# Substitutions in a nanobody designed against an oomycete CENP-V/GFA domain protein

The target was a CENP-V/GFA domain-containing protein from Oomycota, possibly a single domain of it, and the binder was a 113-residue nanobody.

Target: MDKTVVSHSGACHCKRVKFEFDAEGDLVAFDCNCSICAMKRNIHTIVPKTAFRLLEGEDVLTTYTFNTHIAKHKFCSVCGVATRFIARINPEAVGITIACIAPGTLNNVVVQTYDGRNLLSTVS

Starting design: QVQLQESGGGLVQPGGSLRLSCAASGTTYKLLGMGWYRQAPGKERELVASIFNRSYAVYAESVEGRFTISRDNVKNTLYLQMNSLKPEDTAMYYCRDFFTGSWGQGTQVTVSS

In silico complex, binder last:
């Protein structure tokens, strides 16, 4: 298992939103069944906020919030692709949409199903 | 909901070592972000160490090089190995699951001669 931390890059479909984040080349991703994740098909990995850098596209990012308005889901207003989110429960972490990651630094992605509907309390 | 139970705290002399454990139940998920916090009397709870993905660890400057966070996914247990302990490390130590926001009940660490 490769434990070396590398800089991954990613973008939305139209490439107006571009970002980097630090993580291992072998990632674990979560397929969460909470309503927003299920509807967006939001298969994501989680990294510390300090590992994430937005490079371009802040001006075209739309932030969607709901319920308590603390969780923040970011999507490109031009192409509609959701690139990341910040969960209400852990504002110190960023969820990164796996499909947005450029393939050159990924060695392997293991997807785990996560029962977010039942394991997240009433806070999602 | 995730249930978290810390153990391994105690009284130790300066320079000593302790290993804290945090047993997680209520899920089989692995490699979520988790962390250890501590709270000394009269101070705010502070993040001491966190672990993301498989082994990506982040430490507070005050403990880097002395503390090691790790996780056993078979036992579903988070660990904090604390070496070269100082009186300043005296605090109640808590584990937290970053995805659910759940806290453990805490375990006391006291470092004194």
């Amino acid at each position: 298992m490769d434990k070396t931390v590398v800089s991954h890059s990613g973008a939305c479909h139209c490439k107006r939103v571009k970002f980097e984040f630090d993580a291992e080349g072998d990632l674990v991703a979560f397929d969460c069944n909470c309503s927003i994740c299920a509807m967006k098909r939001n298969i994501h990995t989680i990294v510390p906020k300090t590992a994430f850098r937005l490079l371009e596209g802040e001006d075209v990012l739309t932030t969607y919030t709901f319920n308590t308005h603390i969780a923040k889901h970011k999507f490109c207003s031009v192409c509609g692709v959701a690139t990341r989110f910040i969960a209400r429960i852990n504002p110190e972490a960023v969820g990164i949409t796996i499909a947005c990651i450029a393939p050159g630094t990924l060695n392997n992605v293991v997807v785990q199903t996560y029962d977010g509907r039942n394991l997240l309390s009433t806070v999602s | 909901q995730v249930q978290l139970q810390e153990s391994g705290g105690g009284l130790v002399q300066p320079g000593g070592s302790l290993r804290l454990s945090c047993a997680a139940s209520g899920t089989t998920y692995k490699l979520l972000g988790m962390g250890w916090y501590r709270q000394a009397p009269g101070k705010e709870r502070e993040l001491v160490a966190s672990i993301f993905n498989r082994s990506y660890a982040v430490y507070a400057e005050s403990v880097e090089g002395r503390f090691t966070i790790s996780r056993d996914n078979v036992k579903n247990t988070l660990y904090l190995q604390m070496n070269s302990l100082k009186p300043e490390d005296t605090a109640m130590y808590y584990c937290r699951d970053f995805f659910t926001g759940s806290w453990g009940q805490g375990t006391q660490v006291t470092v004194s001669s």

In the starting design, CDR2 lay against target strands bearing D22–V28 and I46–P48. CDR1 reached target F30 and Q112–Y114, while CDR3 met target I46, Y114 and the loop at I89 and N90. All structures and effects on binding described here were computed, not measured. Numbering is sequential along each chain and follows no antibody scheme. Each candidate carried substitutions in the binder and was compared with the parent sequence, the best design up to that point.

Candidate 1. Y56V replaced a CDR2 tyrosine that packed against target V5, D22, P48 and A51, with a backbone hydrogen bond to E24. Predicted binding was far worse than that of the parent sequence. No reliable binding position emerged, perhaps because valine was too short to span this patch.

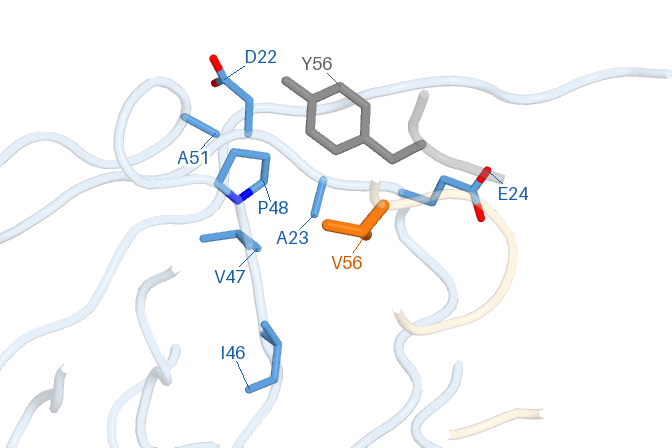
Y56V near target D22, E24 and P48, with the old side chain in gray, the new one in orange and target residues in blue. The close-ups each come from a single predicted structure, whose polar contacts are dashed; the discussion ignores those that don't recur across predictions.

Candidate 2. F99G/G101Y altered CDR3, where F99 rested on target I46, Y114 and L120 and G101 grazed I89. The resulting binder was predicted to grip much less firmly. Its placement was uncertain, and either the lost ring or the added bulk could have been responsible.

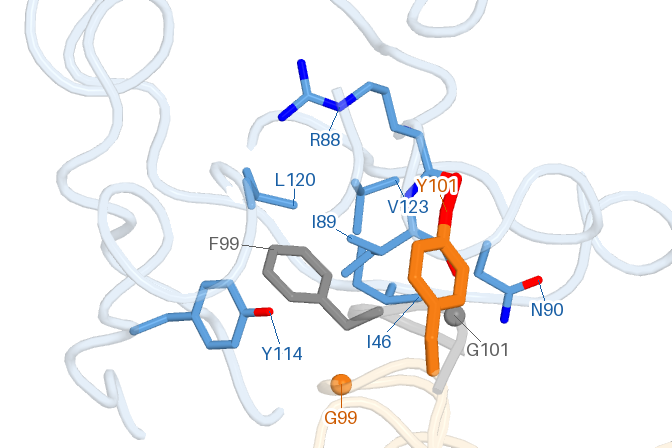
F99G/G101Y near target I46, I89 and Y114.

Candidate 3. N53Y changed a CDR2 asparagine that lay against target E24 and L27 and hydrogen-bonded to E24 and the backbone of D26 and V28. In predicted binding, this was a step backward. The binder shifted, with Y53 bonding to the target D22 backbone and touching V47 and P48, while CDR1 lost contacts with target Q112 and Y114. The ring probably could not reproduce the compact bonding of the amide.

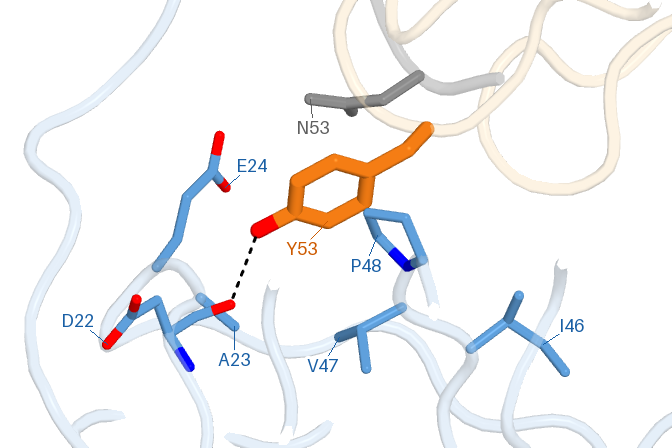
N53Y near target D22, V47 and P48, with the old binder overlaid on the new pose.

Candidate 4. F52W enlarged a CDR2 ring that contacted target I46, V47, P48 and A93. Computed binding was better than that of the parent sequence. W52 kept the same partners, and binder framework residue Y37 gained a hydrogen bond to target E92. The indole probably covered this hydrophobic patch more fully. This candidate became the parent sequence.

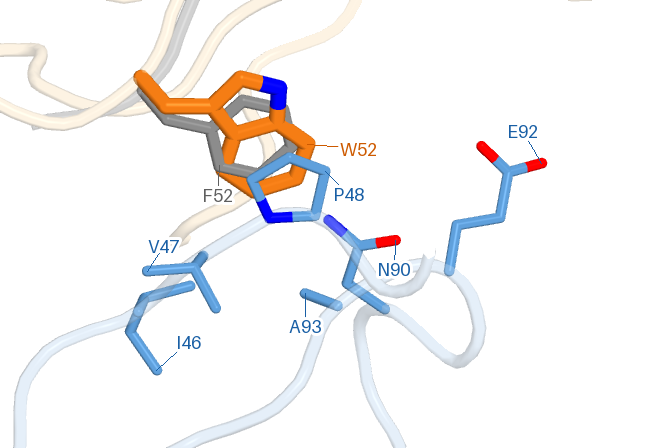
F52W near target I46, V47, P48 and A93.

Candidate 5. N53T/T100E changed the asparagine bonded to target E24, D26 and V28, and a CDR3 threonine that brushed I89 and Y114. The modelled grip was far weaker. No dependable arrangement was found, so the cause could not be assigned to either substitution.

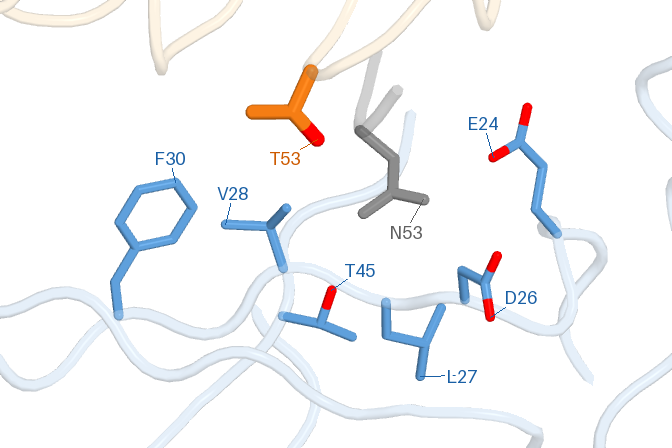
N53T near target E24, D26 and V28.

Candidate 6. F98I/F99Y changed two CDR3 rings: F98 lay on target N90, while F99 now contacted F30 and I46, with a backbone hydrogen bond to Y114. The pair was a large predicted improvement. I98 stayed on target N90 and added a backbone hydrogen bond to it. Y99 packed against target F30, H44, I46 and Y114 and hydrogen-bonded to H44. A hydroxyl-bearing ring plausibly suited this hydrophobic site with its polar histidine, although neither substitution was tested alone. Both joined F52W in the parent sequence.

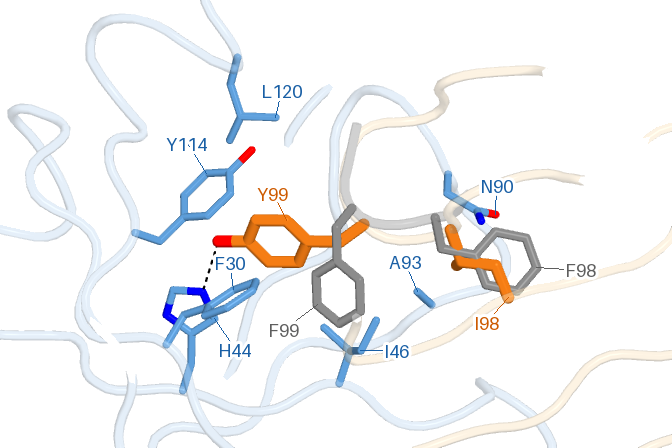
F98I/F99Y near target F30, H44, N90 and Y114.

Candidate 7. N53G/Y56W removed the amide bonded to target E24, D26 and V28 and enlarged the ring on V5, D22, P48 and A51. Predicted binding was worse than that of the parent sequence. W56 retained its partners and added target A23 and a backbone bond to E24, but G53 only skimmed E24. The lost asparagine bonds seemed the likelier cause.

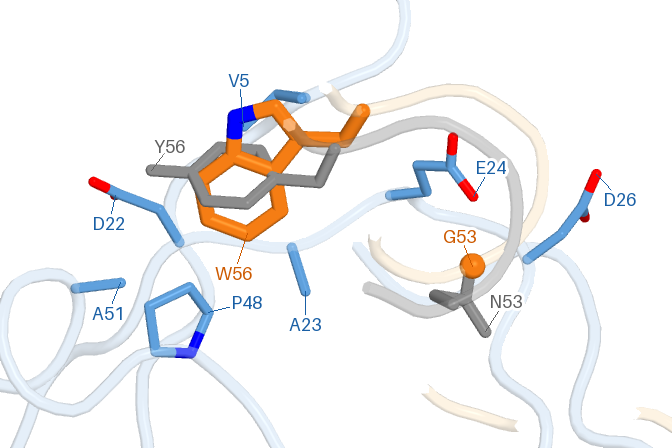
N53G/Y56W near target D22, E24 and P48.

Candidate 8. N53F/G101M placed hydrophobic side chains at the asparagine beside target E24–V28 and the glycine near I89. This binder was expected to hold the target much less firmly. F53 touched target A23, E24, V47 and P48, and M101 reached I89 and V123. The added packing apparently did not offset the loss of hydrogen bonds from binder positions 30, 53 and 55.

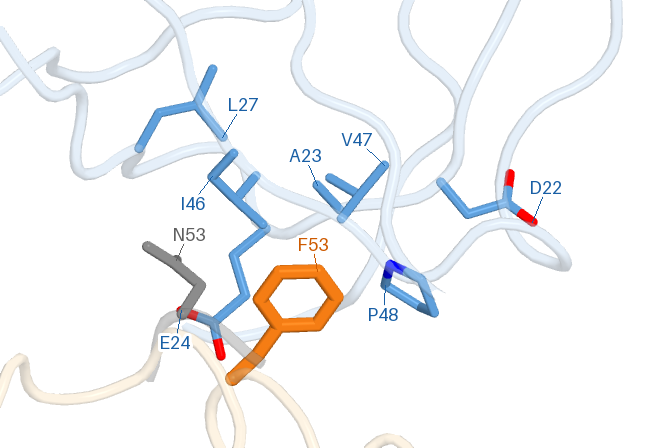
N53F near target A23, E24, V47 and P48.

Candidate 9. N53I put a branched nonpolar side chain in place of the amide bonded to target E24, D26 and V28. For computed binding, it was a large step backward. I53 contacted only target V28, and binder R54 lost its backbone bond to E24. Similar size evidently could not stand in for hydrogen bonding.

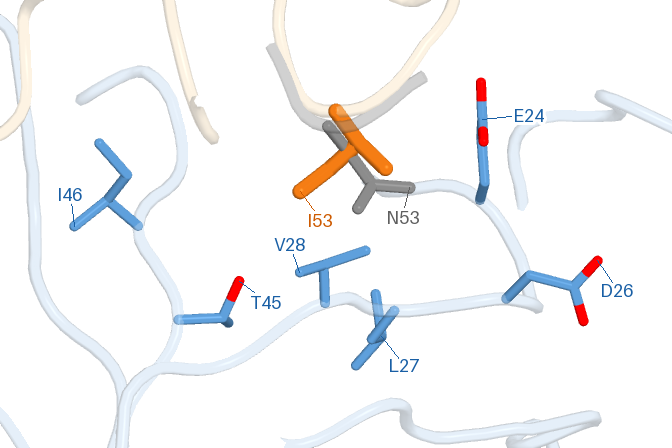
N53I near target E24, L27 and V28.

Candidate 10. N53S shortened the residue bridging target E24 and the D26 and V28 backbone but kept it polar. Predicted binding fell far below that of the parent sequence. S53 bonded only to target E24, and new CDR3 contacts, including a salt bridge from R96 to target E92, did not compensate. This suggested that reaching the target backbone mattered.

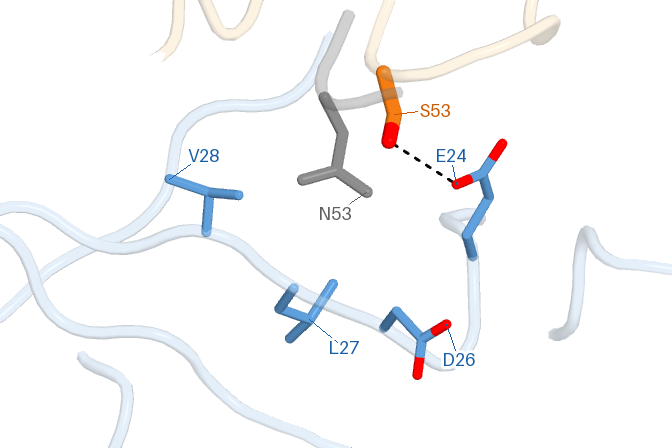
N53S near target E24, D26 and V28.

Candidate 11. Y29D/T100S changed a CDR1 tyrosine lying on target F30, Q112 and Y114, and a threonine now resting on Y114. The binder was predicted to grip about as firmly as the parent sequence, which was retained. D29 kept only target F30, and S100 made glancing contacts. The lost packing appeared to contribute little.

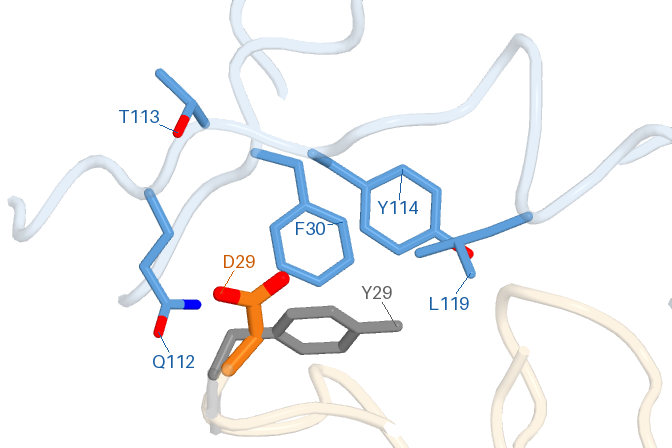
Y29D near target F30, Q112 and Y114.

Candidate 12. K30N altered a CDR1 residue whose backbone hydrogen-bonded to target Q112. It was neither a clear gain nor a clear loss in modelled binding and was not carried forward. N30 kept the bond, as expected for a contact made by the main chain.

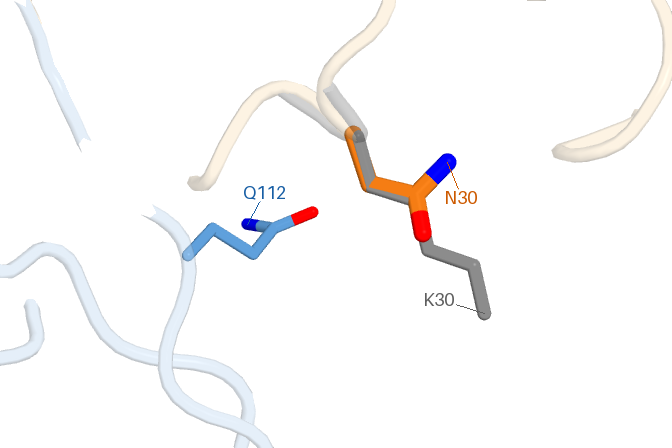
K30N near target Q112.

Candidate 13. L32V/G33L redistributed bulk in CDR1, where L32 packed against target V28, F30 and I46, and G33 just reached I46. Computed binding was poorer than that of the parent sequence. V32 lost target I46, while L33 met F30 and I46. Binder Y37 and R54 lost hydrogen bonds, suggesting that the repacking disturbed the wider interface.

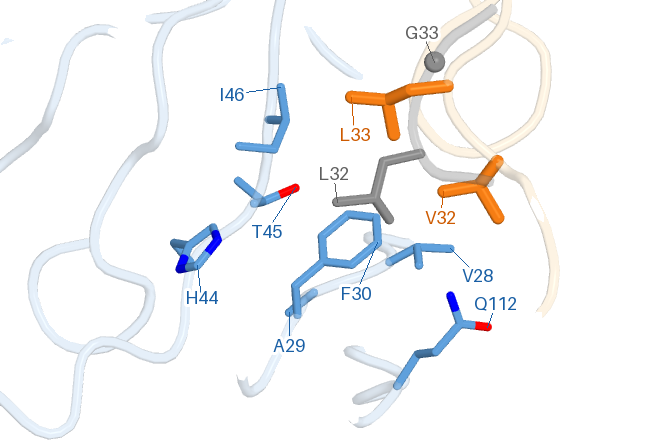
L32V/G33L near target V28, F30 and I46.

Candidate 14. Y56G removed the side chain covering target V5, D22, P48 and A51. The predicted grip was much weaker. G56 made no lasting contact, and binder N53 lost its bonds to target E24 and D26. The ring probably both covered its own patch and steadied CDR2.

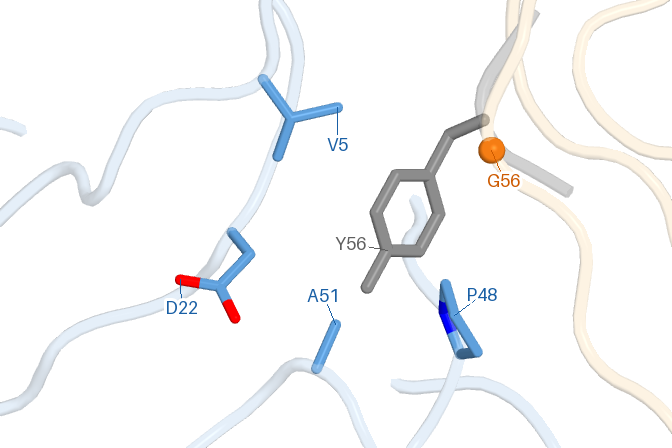
Y56G near target V5, D22, P48 and A51.

Candidate 15. N53P introduced proline at the residue bonded to target E24, D26 and V28. This was a major setback in predicted binding. P53 scarcely met target E24, and binder R54 and S55 lost their hydrogen bonds to it, although R54 gained a salt bridge there. Proline lacks hydrogen-bond donors and may also have distorted the loop.

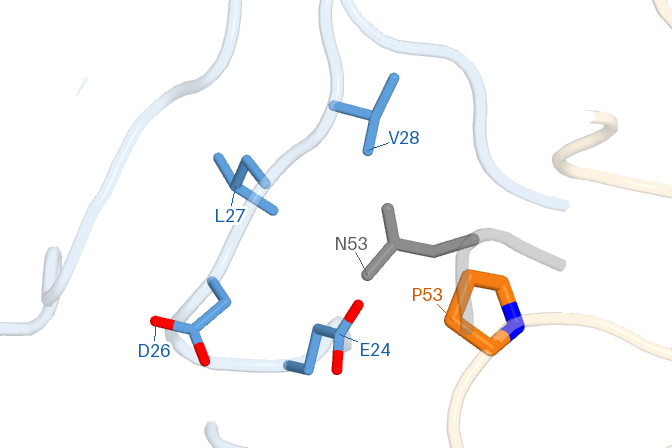
N53P near target E24, D26 and V28.

Candidate 16. N53R/R96I replaced the asparagine at target E24–V28 and a CDR3 arginine bonded to the target I89 backbone. Modelled binding was far worse than that of the parent sequence. The binder could not be placed with confidence, leaving no contacts to explain the result.

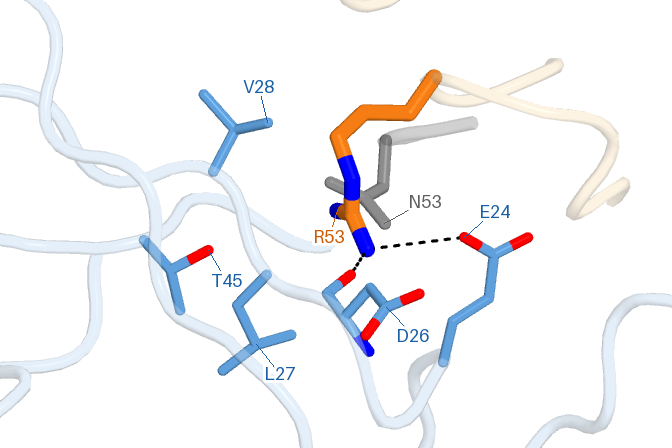
N53R near target E24, D26 and V28.

Candidate 17. L32Y/R54Y changed the leucine on target V28, F30 and I46 and the arginine whose backbone bonded to E24. The binder was predicted to grip less firmly. Y32 kept only target F30, while Y54 lay on M1, D26, L27 and V28 without the E24 bond. Either loss could have outweighed the new packing.

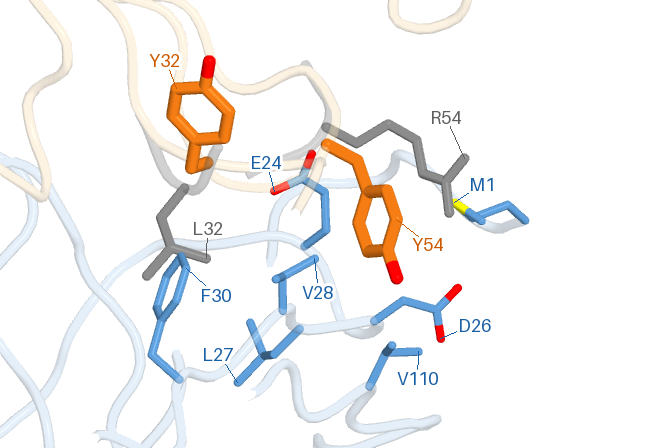
L32Y/R54Y near target D26, V28 and F30.

Candidate 18. T100V replaced the hydroxyl of the threonine on target Y114 with a methyl group. Predicted binding neither gained nor lost appreciably, and the parent sequence was kept. V100 contacted target L120 instead, suggesting a tolerant position.

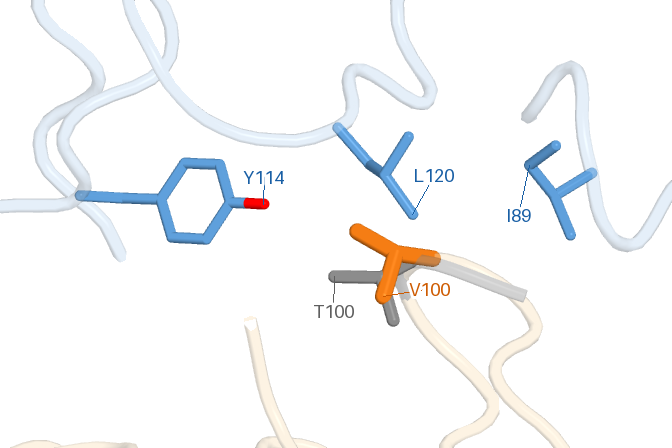
T100V near target Y114 and L120.

Candidate 19. L32D/S55M changed the leucine on target V28, F30 and I46 and a serine hydrogen-bonded twice to E24. Computed binding was far worse than that of the parent sequence. D32 had no stable partner, M55 touched target V5 and E24 without hydrogen bonds, and binder N53 lost L27 and V28. A charge facing a hydrophobic patch and the missing serine bonds could both have contributed.

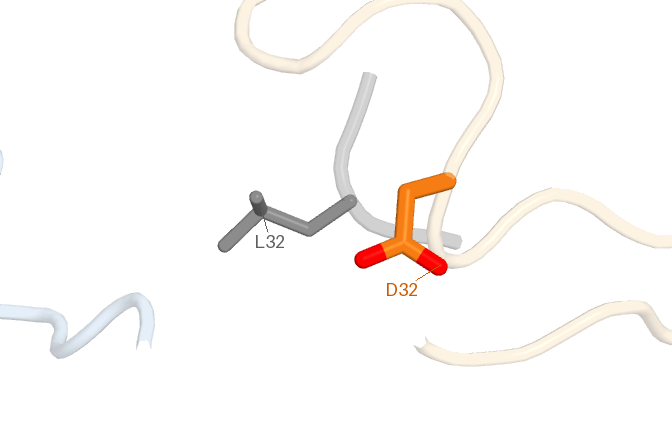
L32D, with the old binder overlaid on the new pose and no target residue close enough to be drawn.

The best design overall was candidate 6, carrying F52W/F98I/F99Y. Its interface was modelled with confidence, and its predicted binding was far better than that of the starting design.

Final design: QVQLQESGGGLVQPGGSLRLSCAASGTTYKLLGMGWYRQAPGKERELVASIWNRSYAVYAESVEGRFTISRDNVKNTLYLQMNSLKPEDTAMYYCRDIYTGSWGQGTQVTVSS

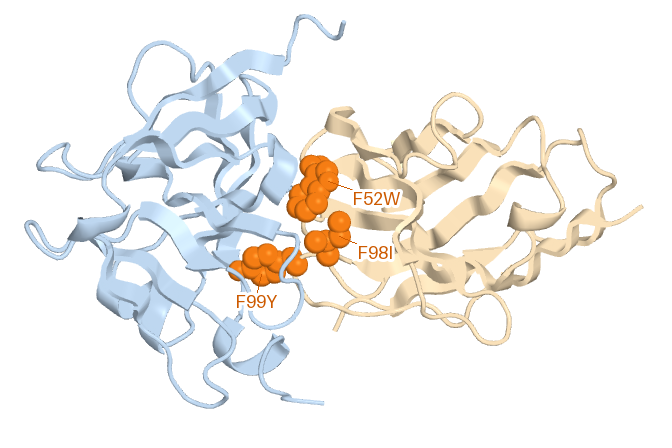
The final complex, with the target in pale blue, the binder in pale orange and the substituted side chains as orange spheres.

Against this target, the predictions favored precise hydrogen bonding to the E24–V28 segment, flanked by aromatic packing. Binder position 53 called for asparagine, which reached both target E24 and the backbone; every candidate replacing it fared worse. Large rings were favored at binder position 52, where tryptophan covered target I46–P48 and A93, and at 56, over target V5, D22, P48 and A51. In CDR3, the preferred pair was I98 against target N90 and Y99 against F30, H44, I46 and Y114.

Binder L32 on the hydrophobic patch and S55 at target E24 appeared worth keeping, although both were changed only in pairs. Positions 29, 30 and 100 tolerated Y29D/T100S, K30N and T100V. The predictions argued against small residues at 56, against charge at 32 on weaker evidence, and above all against trading the CDR2 hydrogen bonds for extra hydrophobic contact.